The site on this MarR family transcriptional regulator poses a problem of mixed chemistry. Nonpolar proline, valine, alanine and leucine side chains lie among arginines and glutamates, so a binder has to cover a greasy surface while accommodating charges of both signs. All structures and binding effects described here are computed predictions, not measurements.

Target sequence: MSAPVEVLSRLLWLRDTAALPDRALADQLGLEPTALAALVRSHPERFHESLVFPLTAEERQKIPDAPVLAFTEAGAALLTGLLPEKEPALLGLLPAFAEARHVLTSQAELSARLAALEQKLEMVISALQGEAEEDAHPEHRIGFVAEDLPKGLKAKQRIAGKG

Starting minibinder, 89 residues: QYWLDFVYFVTLLEKLPDASESAKDAAYELVEAATLEQRGGVSSKDIENALKMLEREIEKVKDNEEISKILKAAYDIAYEFYERIKASQ

Predicted starting complex, target first:
């Protein structure tokens, strides 16, 4: 398995960005997570929370075997750059983050298309229900929705305006 | 920056199989408080509980020099942090 594929497989999706667990970065550099923490600690003016951050309690609960620190691409590159002999590790790190950005963009586009399709479906269902249900069953609805789906399907379709 | 100090202590404790979960939890509480402090939302009480947890853990591990040393260092920095927050109120 190539280093970029290995790094990509270990990325987390936190704070709307790809982030690398400290142990994964340490493995790529042949170091321990403690050494990474020490390096960050010795350069506090360079390592802002936008580059490297500890996970919150809420985040730790959602992630099995959660890391202490997570590094953004910029944070991982900065830390690697402090160690000139470790520069070759960028060959695995940077392409992995680039691929993660591509994947995230593609997922966001797919999600937006799904939301748009859902809105179109609700409009169609509303149009069908509006013509069929205005007169029929204001108070006699029995709740059997499976077989007569065009009517039953619209039972919960009054979607609050969409946005 | 205090959160950097406390993160470092967490990573040290995670390496030690004899470090109790309570000790690690106290260090994590301090990371949380220090991170919140960067946004102006922490009180001295948030830190006080972690200090009490550290005191109890230090007493429990006084025969383990390595863990005791780490916890005492964390306590000293946490106390400085506590005093700074208290003074800023």
């Amino acid at each position: 398995m190539s280093a970029p594929v290995e790094v990509l497989s270990r990325l987390l999706w936190l704070r709307d960005t790809a982030a690398l667990p400290d142990r994964a970065l340490a493995d790529q550099l042949g170091l321990e997570p403690t050494a990474l923490a020490a390096l960050v600690r010795s350069h506090p003016e360079r390592f802002h929370e936008s580059l490297v951050f500890p996970l919150t309690a809420e985040e730790r609960q959602k992630i099995p075997d959660a890391p202490v620190l997570a590094f953004t691409e910029a944070g991982a590159a900065l830390l690697t750059g402090l160690l000139p002999e470790k520069e070759p590790a960028l060959l695995g790190l940077l392409p992995a983050f680039a691929e993660a950005r591509h994947v995230l963009t593609s997922q966001a586009e797919l999600s937006a298309r799904l939301a748009a399709l859902e809105q179109k479906l609700e409009m169609v269902i509303s149009a069908l229900q509006g013509e069929a249900e205005e007169d029929a069953h204001p108070e006699h609805r029995i709740g059997f929705v499976a077989e007569d789906l065009p009517k039953g399907l619209k039972a919960k379709q009054r979607i609050a305006g969409k946005g | 920056q205090y959160w950097l100090d406390f993160v470092y202590f967490v990573t040290l404790l995670e390496k030690l199989p004899d470090a109790s979960e309570s000790a690690k939890d106290a260090a994590y509480e301090l990371v949380e408080a220090a991170t919140l402090e960067q946004r102006g939302g922490v009180s001295s009480k948030d830190i006080e509980n972690a200090l009490k947890m550290l005191e109890r853990e230090i007493e429990k591990v006084k025969d383990n020099e390595e863990i005791s040393k780490i916890l005492k260092a964390a306590y000293d920095i946490a106390y400085e942090f506590y005093e700074r927050i208290k003074a800023s109120q």

The binder makes most of its contacts through helix 1, with helix 2 alongside. Each variant is compared with the parent sequence, meaning the best design up to that point.

## Variant 1: E32I

Binder Glu32, on helix 2, only grazes target Thr56, Ala57 and Arg60. Replacing it with isoleucine brings a large predicted loss, and the variant cannot be placed reliably on the target. A branched hydrocarbon may be a poor neighbour for Arg60, although such light contacts hardly explain the size of the effect.

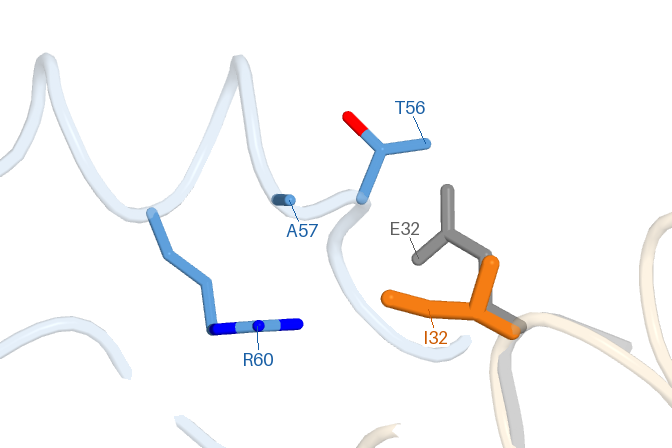
E32I overlaid on the parent's pose near target Thr56, Ala57 and Arg60, with the old side chain gray, the new one orange and target residues blue. Throughout, dashed lines are the polar contacts of just the one model drawn; the description keeps to bonds found in a majority of the models.

## Variant 2: D5S/T35V

Binder Asp5 on helix 1 forms a salt bridge with target Arg41, while Thr35 on helix 2 brushes target Pro54. Together the mutations cause a large predicted loss, leaving no dependable model of the complex. Serine lacks the charge to pair with arginine, which is a plausible cause, but the valine may also contribute.

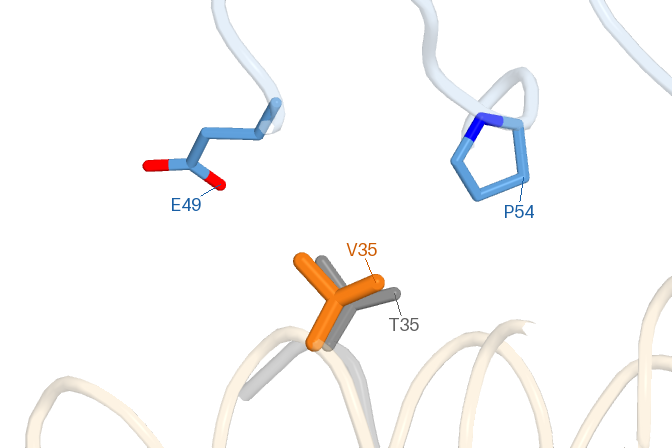
T35V superimposed on the parent's pose, with target Glu49 and Pro54.

## Variant 3: Q1F/Y8E

The binder's terminal Gln1 lightly touches target Pro44, and Tyr8 on helix 1 lies across target Thr34, Ala37, Ala38 and Arg41. The predicted loss is large, and the binding geometry becomes uncertain. Trading an aromatic ring for a carboxylate beside two alanines probably sacrifices packing, though that cannot be separated from Q1F.

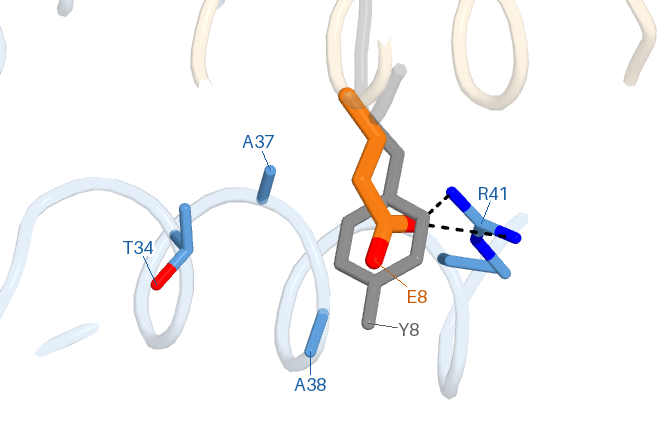
Y8E with target Thr34, Ala37, Ala38 and Arg41.

## Variant 4: L4W/E21Q

Leu4 on binder helix 1 rests against target Val40, Arg41 and Pro44, whereas Glu21 on helix 2 has no consistent target contact. This pair gives a predicted loss, and no clear binding mode emerges. The bulkier indole may be hard to seat in this background, or removing a charge may affect the binder itself.

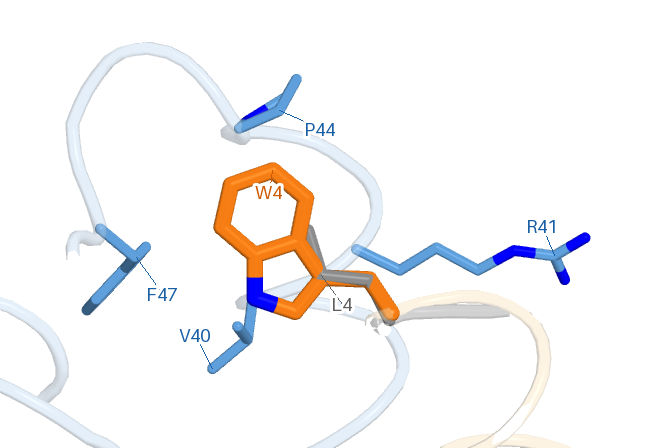
L4W beside target Val40, Arg41, Pro44 and Phe47.

## Variant 5: L4E/L12F

Both mutations fall on binder helix 1, where Leu4 meets target Val40, Arg41 and Pro44, and Leu12 meets target Thr34. A large predicted loss follows, with the binder's placement unresolved. Glutamate could in principle pair with Arg41, but burying its charge against valine and proline is likely to be costly. The larger ring at position 12 could be a separate problem.

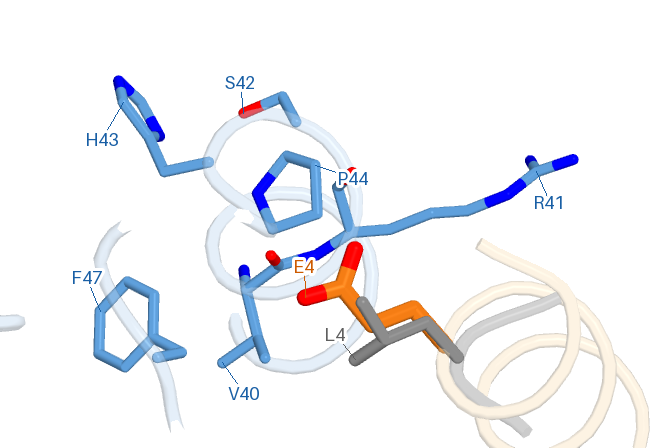
L4E laid onto the parent's pose, with target residues Val40 through Pro44 and Phe47.

## Variant 6: D5N

Binder Asp5, the salt-bridge partner of target Arg41, becomes its neutral amide. This alone produces a predicted loss and leaves the docking in doubt. Asparagine keeps roughly the same shape and can still form hydrogen bonds, so the negative charge appears to be what matters.

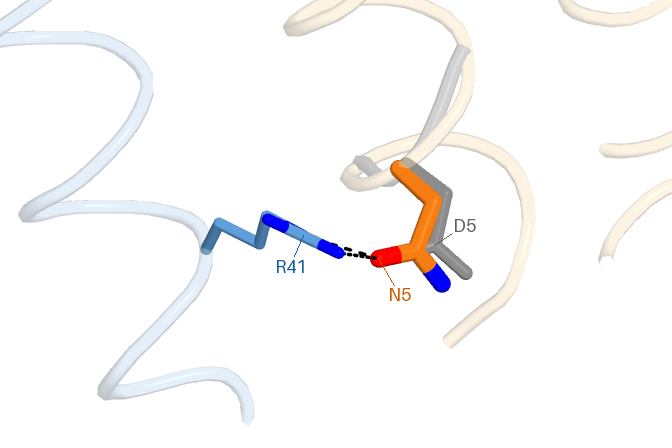
D5N opposite target Arg41.

## Variant 7: Y8I/E14K

On binder helix 1, Tyr8 covers target Thr34, Ala37, Ala38 and Arg41, and Glu14 just reaches target Val68. The result is a large predicted loss, without a trustworthy structure for the complex. Both a charged and an aliphatic replacement of Tyr8 have now accompanied losses. That suggests its broad ring is useful, although neither mutation is tested alone.

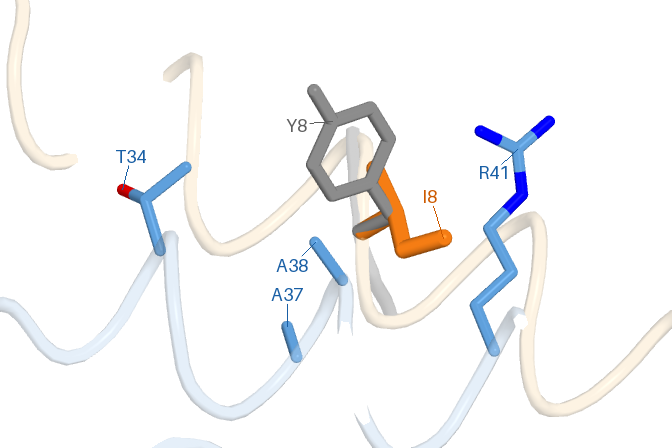
Y8I overlaid on the parent's pose, facing target Thr34, Ala37, Ala38 and Arg41.

## Variant 8: V7F/E32H

Binder Val7 on helix 1 nestles against target Pro54 and Leu69, while binder Glu32 skims target Thr56, Ala57 and Arg60. Changing both leads to a large predicted loss, and the binder finds no well-defined position. Phenylalanine may overfill the space that valine occupies, and histidine removes an acid near Arg60. Either could be responsible, and the starting design remains the parent sequence.

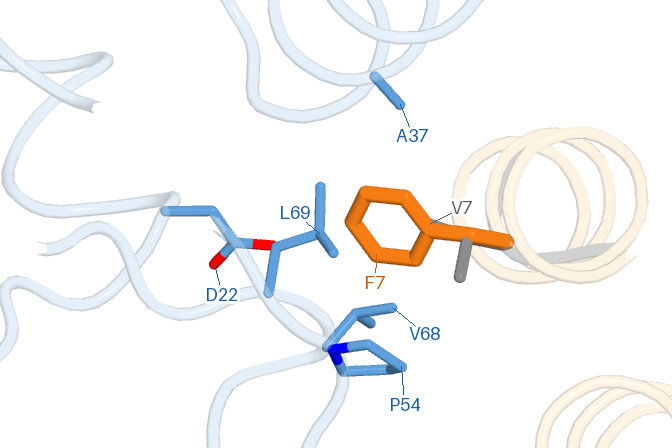
V7F superimposed on the parent's pose, among target Asp22, Ala37, Pro54, Val68 and Leu69.

## Variant 9: T11S

Thr11 on binder helix 1 contacts target Ala37 and Val68, and serine keeps its hydroxyl while dropping its methyl group. The mutation yields a predicted gain and enters the parent sequence. Ser11 now sits against target Thr34 instead. The smaller side chain may let the helix settle more comfortably, though the contacts alone do not establish why.

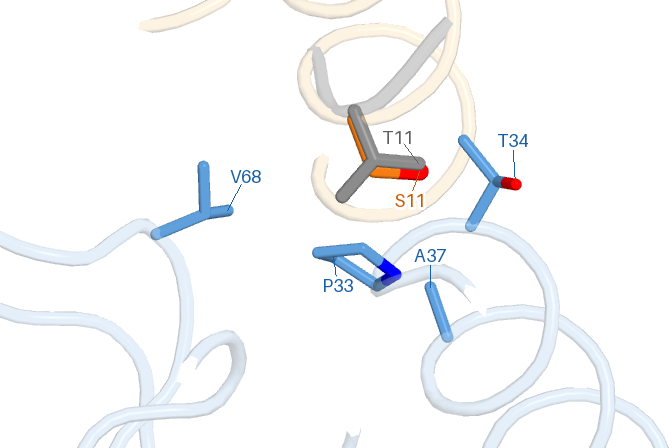
T11S with target Pro33, Thr34, Ala37 and Val68.

## Variant 10: K15E

In the new parent sequence, Lys15 on binder helix 1 leans on target Thr34. Reversing its charge gives a predicted gain, and K15E is carried forward. Glu15 keeps that packing and adds hydrogen bonds to the side chain and backbone of Thr34. This threonine lies near the start of a target helix, where free backbone NH groups typically welcome a carboxylate. The benefit apparently outweighs repulsion from nearby target Glu32.

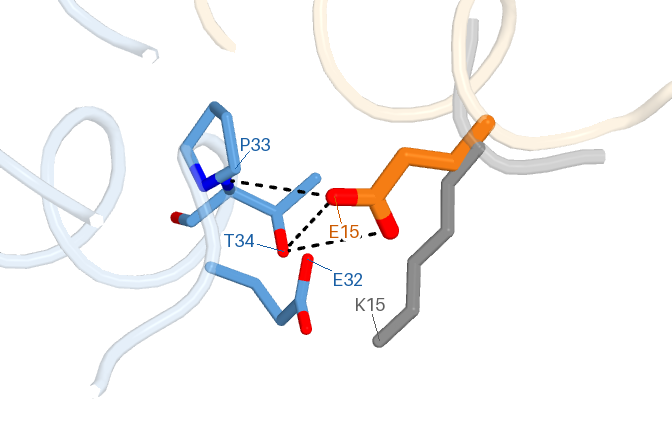
K15E next to target Glu32, Pro33 and Thr34.

## Variant 11: E15Q

Binder Glu15 hydrogen-bonds to target Thr34 while lying close to the like charge of target Glu32. Neutralizing it to glutamine results in a predicted loss, so glutamate stays. Gln15 escapes the repulsion and retains the packing and side-chain hydrogen bond with Thr34, but loses the bond to its backbone. A charged acceptor seems better suited to this helix end than an amide.

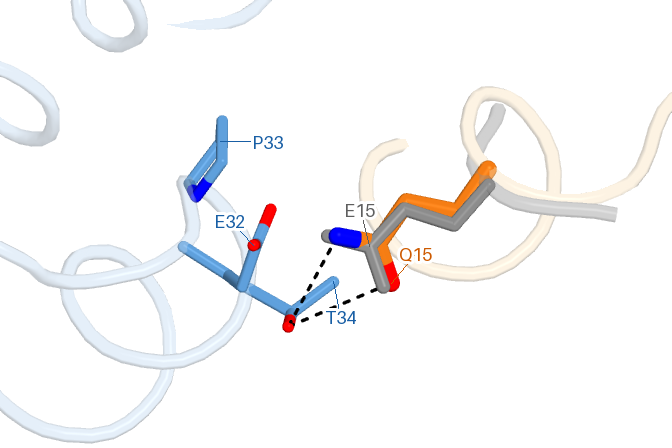
E15Q alongside target Glu32, Pro33 and Thr34.

## Variant 12: W3F

Trp3, early in binder helix 1, lies against target Pro54. Substituting the smaller aromatic phenylalanine causes a large predicted loss. Phe3 makes no persistent target contact, and farther along the helix Glu15 loses its hydrogen bond to the backbone of target Thr34. The reach of the indole probably helps position the whole helix.

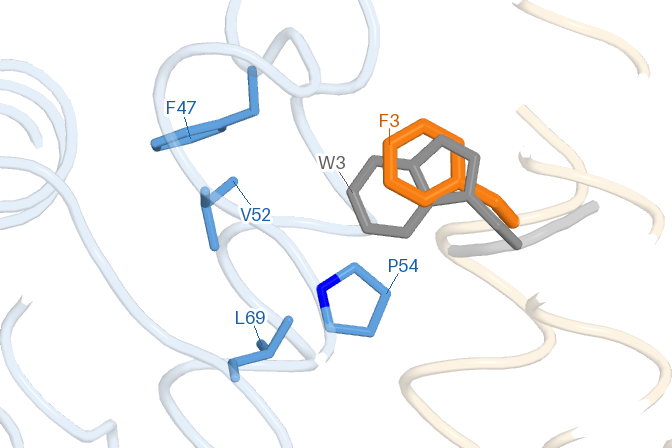
W3F near target Phe47, Val52, Pro54 and Leu69.

## Variant 13: L4W/E32D

Binder Leu4 contacts target Val40, Arg41 and Pro44, and binder Glu32 now only brushes target Thr56 and Ala57. The combination delivers a predicted gain, and both mutations join the parent sequence.

Trp4 keeps leucine's partners and extends to target Phe47, Val52 and Pro54, while Asp32 forms a salt bridge with target Arg60. Elsewhere, binder Trp3 picks up target Glu49, and binder Glu15 gives up its hydrogen bonds to target Thr34, so those bonds are evidently dispensable here. Broader nonpolar burial and the new ion pair may both help, but neither mutation can be credited alone. L4W also appears in the predicted loss of variant 4, so the companion mutation or the intervening T11S and K15E presumably make the difference.

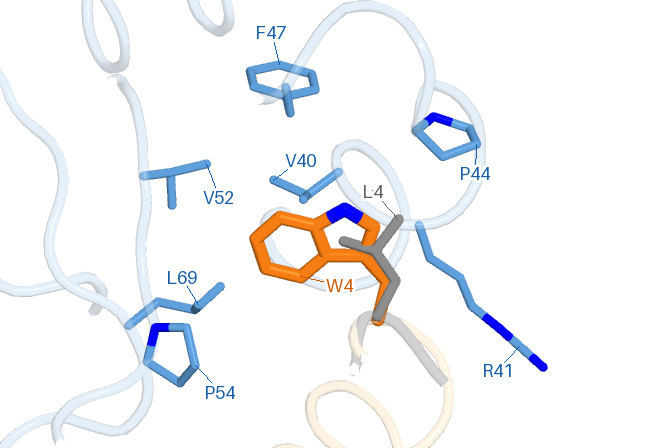
L4W among target Val40, Arg41, Pro44, Phe47, Val52, Pro54 and Leu69.

## Variant 14: V10A/I47V

Val10 on binder helix 1 rests on target Val68, and Ile47 on helix 3 has no regular contact with the target. Trimming both leaves predicted binding essentially unchanged, and neither mutation is kept. Ala10 scarcely reaches Val68, and Val47 still has no target partner. The packing at position 10 therefore seems to contribute little.

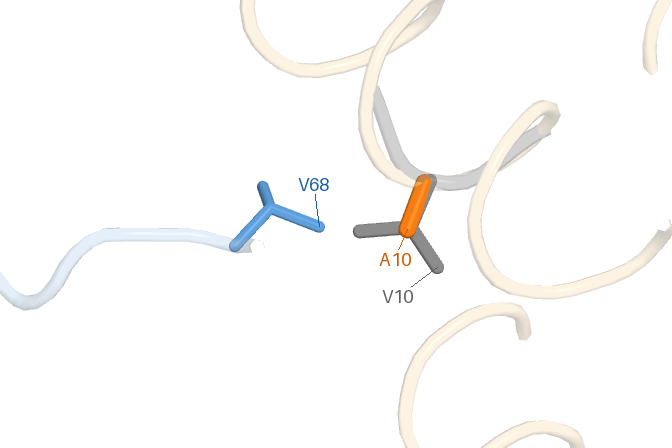
V10A beside target Val68.

## Variant 15: D5L/R39K

Binder Asp5 pairs with target Arg41, while Arg39 on binder helix 2 forms a salt bridge with target Glu49, close to the like charge of target Arg15. Here the prediction is a large loss, with no reliable arrangement of the two proteins. Leucine cannot replace the ion pair, which fits the other substitutions of Asp5. Lysine preserves the charge at position 39, but its different reach and hydrogen bonding may matter too.

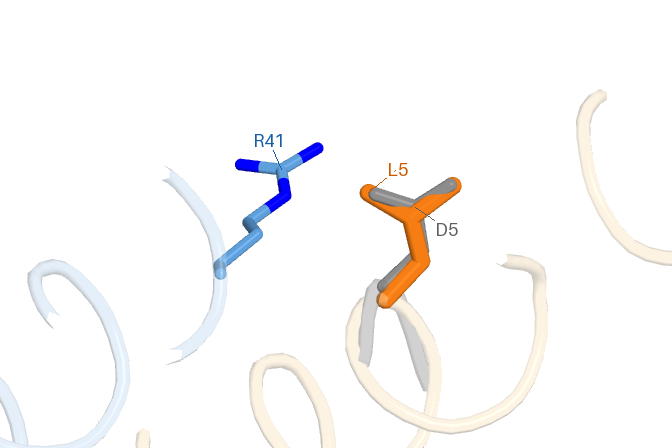
D5L laid onto the parent's pose, opposite target Arg41.

## Variant 16: V7A

Binder Val7, seated against target Pro54 and Leu69, is cut back to alanine. This registers as a predicted loss, and valine is retained. Ala7 makes only glancing contact with target Val68 and Leu69, and binder Trp4 loses its contact with target Pro54. Valine probably both fills this space and supports the packing of the tryptophan one turn away.

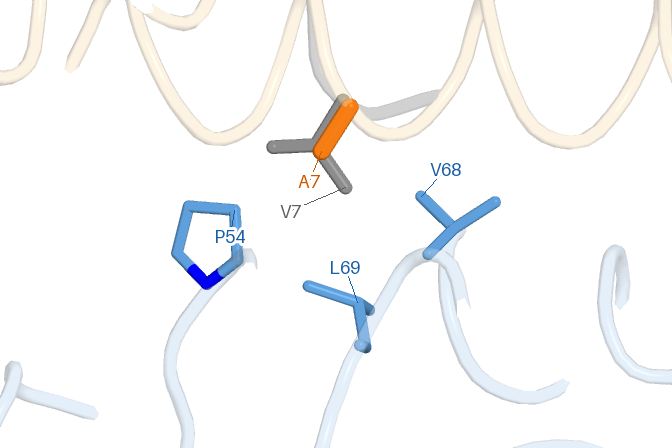
V7A with target Pro54, Val68 and Leu69.

## The resulting design

The best design is variant 13, which carries L4W/T11S/K15E/E32D relative to the start. It shows a large predicted gain over the starting design, and its interface is modelled with confidence.

Final sequence: QYWWDFVYFVSLLEELPDASESAKDAAYELVDAATLEQRGGVSSKDIENALKMLEREIEKVKDNEEISKILKAAYDIAYEFYERIKASQ

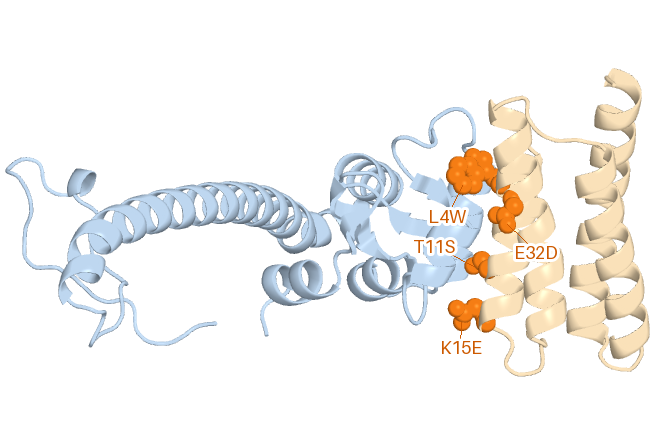
The final complex, with the target pale blue, the binder pale orange and the side chains that differ from the start as orange spheres.

## What this target wants from a binder

The predictions favor a helix that presents large aromatic rings around a medium-sized aliphatic residue. Binder Trp3 and Val7 cover target Pro54, and shrinking either one alone weakens predicted binding. Trp4 spreads across the neighbouring nonpolar patch and Tyr8 covers target Ala37, Ala38 and Arg41, although the evidence for both comes from paired mutations.

Around this core, the predictions favor well-placed acids: binder Asp5 facing target Arg41, Glu15 beside target Thr34 and, less certainly, Asp32 facing target Arg60. Serine is preferred to threonine at binder position 11, while position 10 appears to tolerate alanine.

They argue against removing the negative charge at binder positions 5 and 15. More tentatively, since these come from double mutants, they disfavor an acid at position 4, a bulky ring at position 7 and a nonaromatic residue at position 8. Isoleucine at binder position 32 is also best avoided, as nonpolar side chains seem to suit the patch around target Pro54 better than the edge by target Arg60.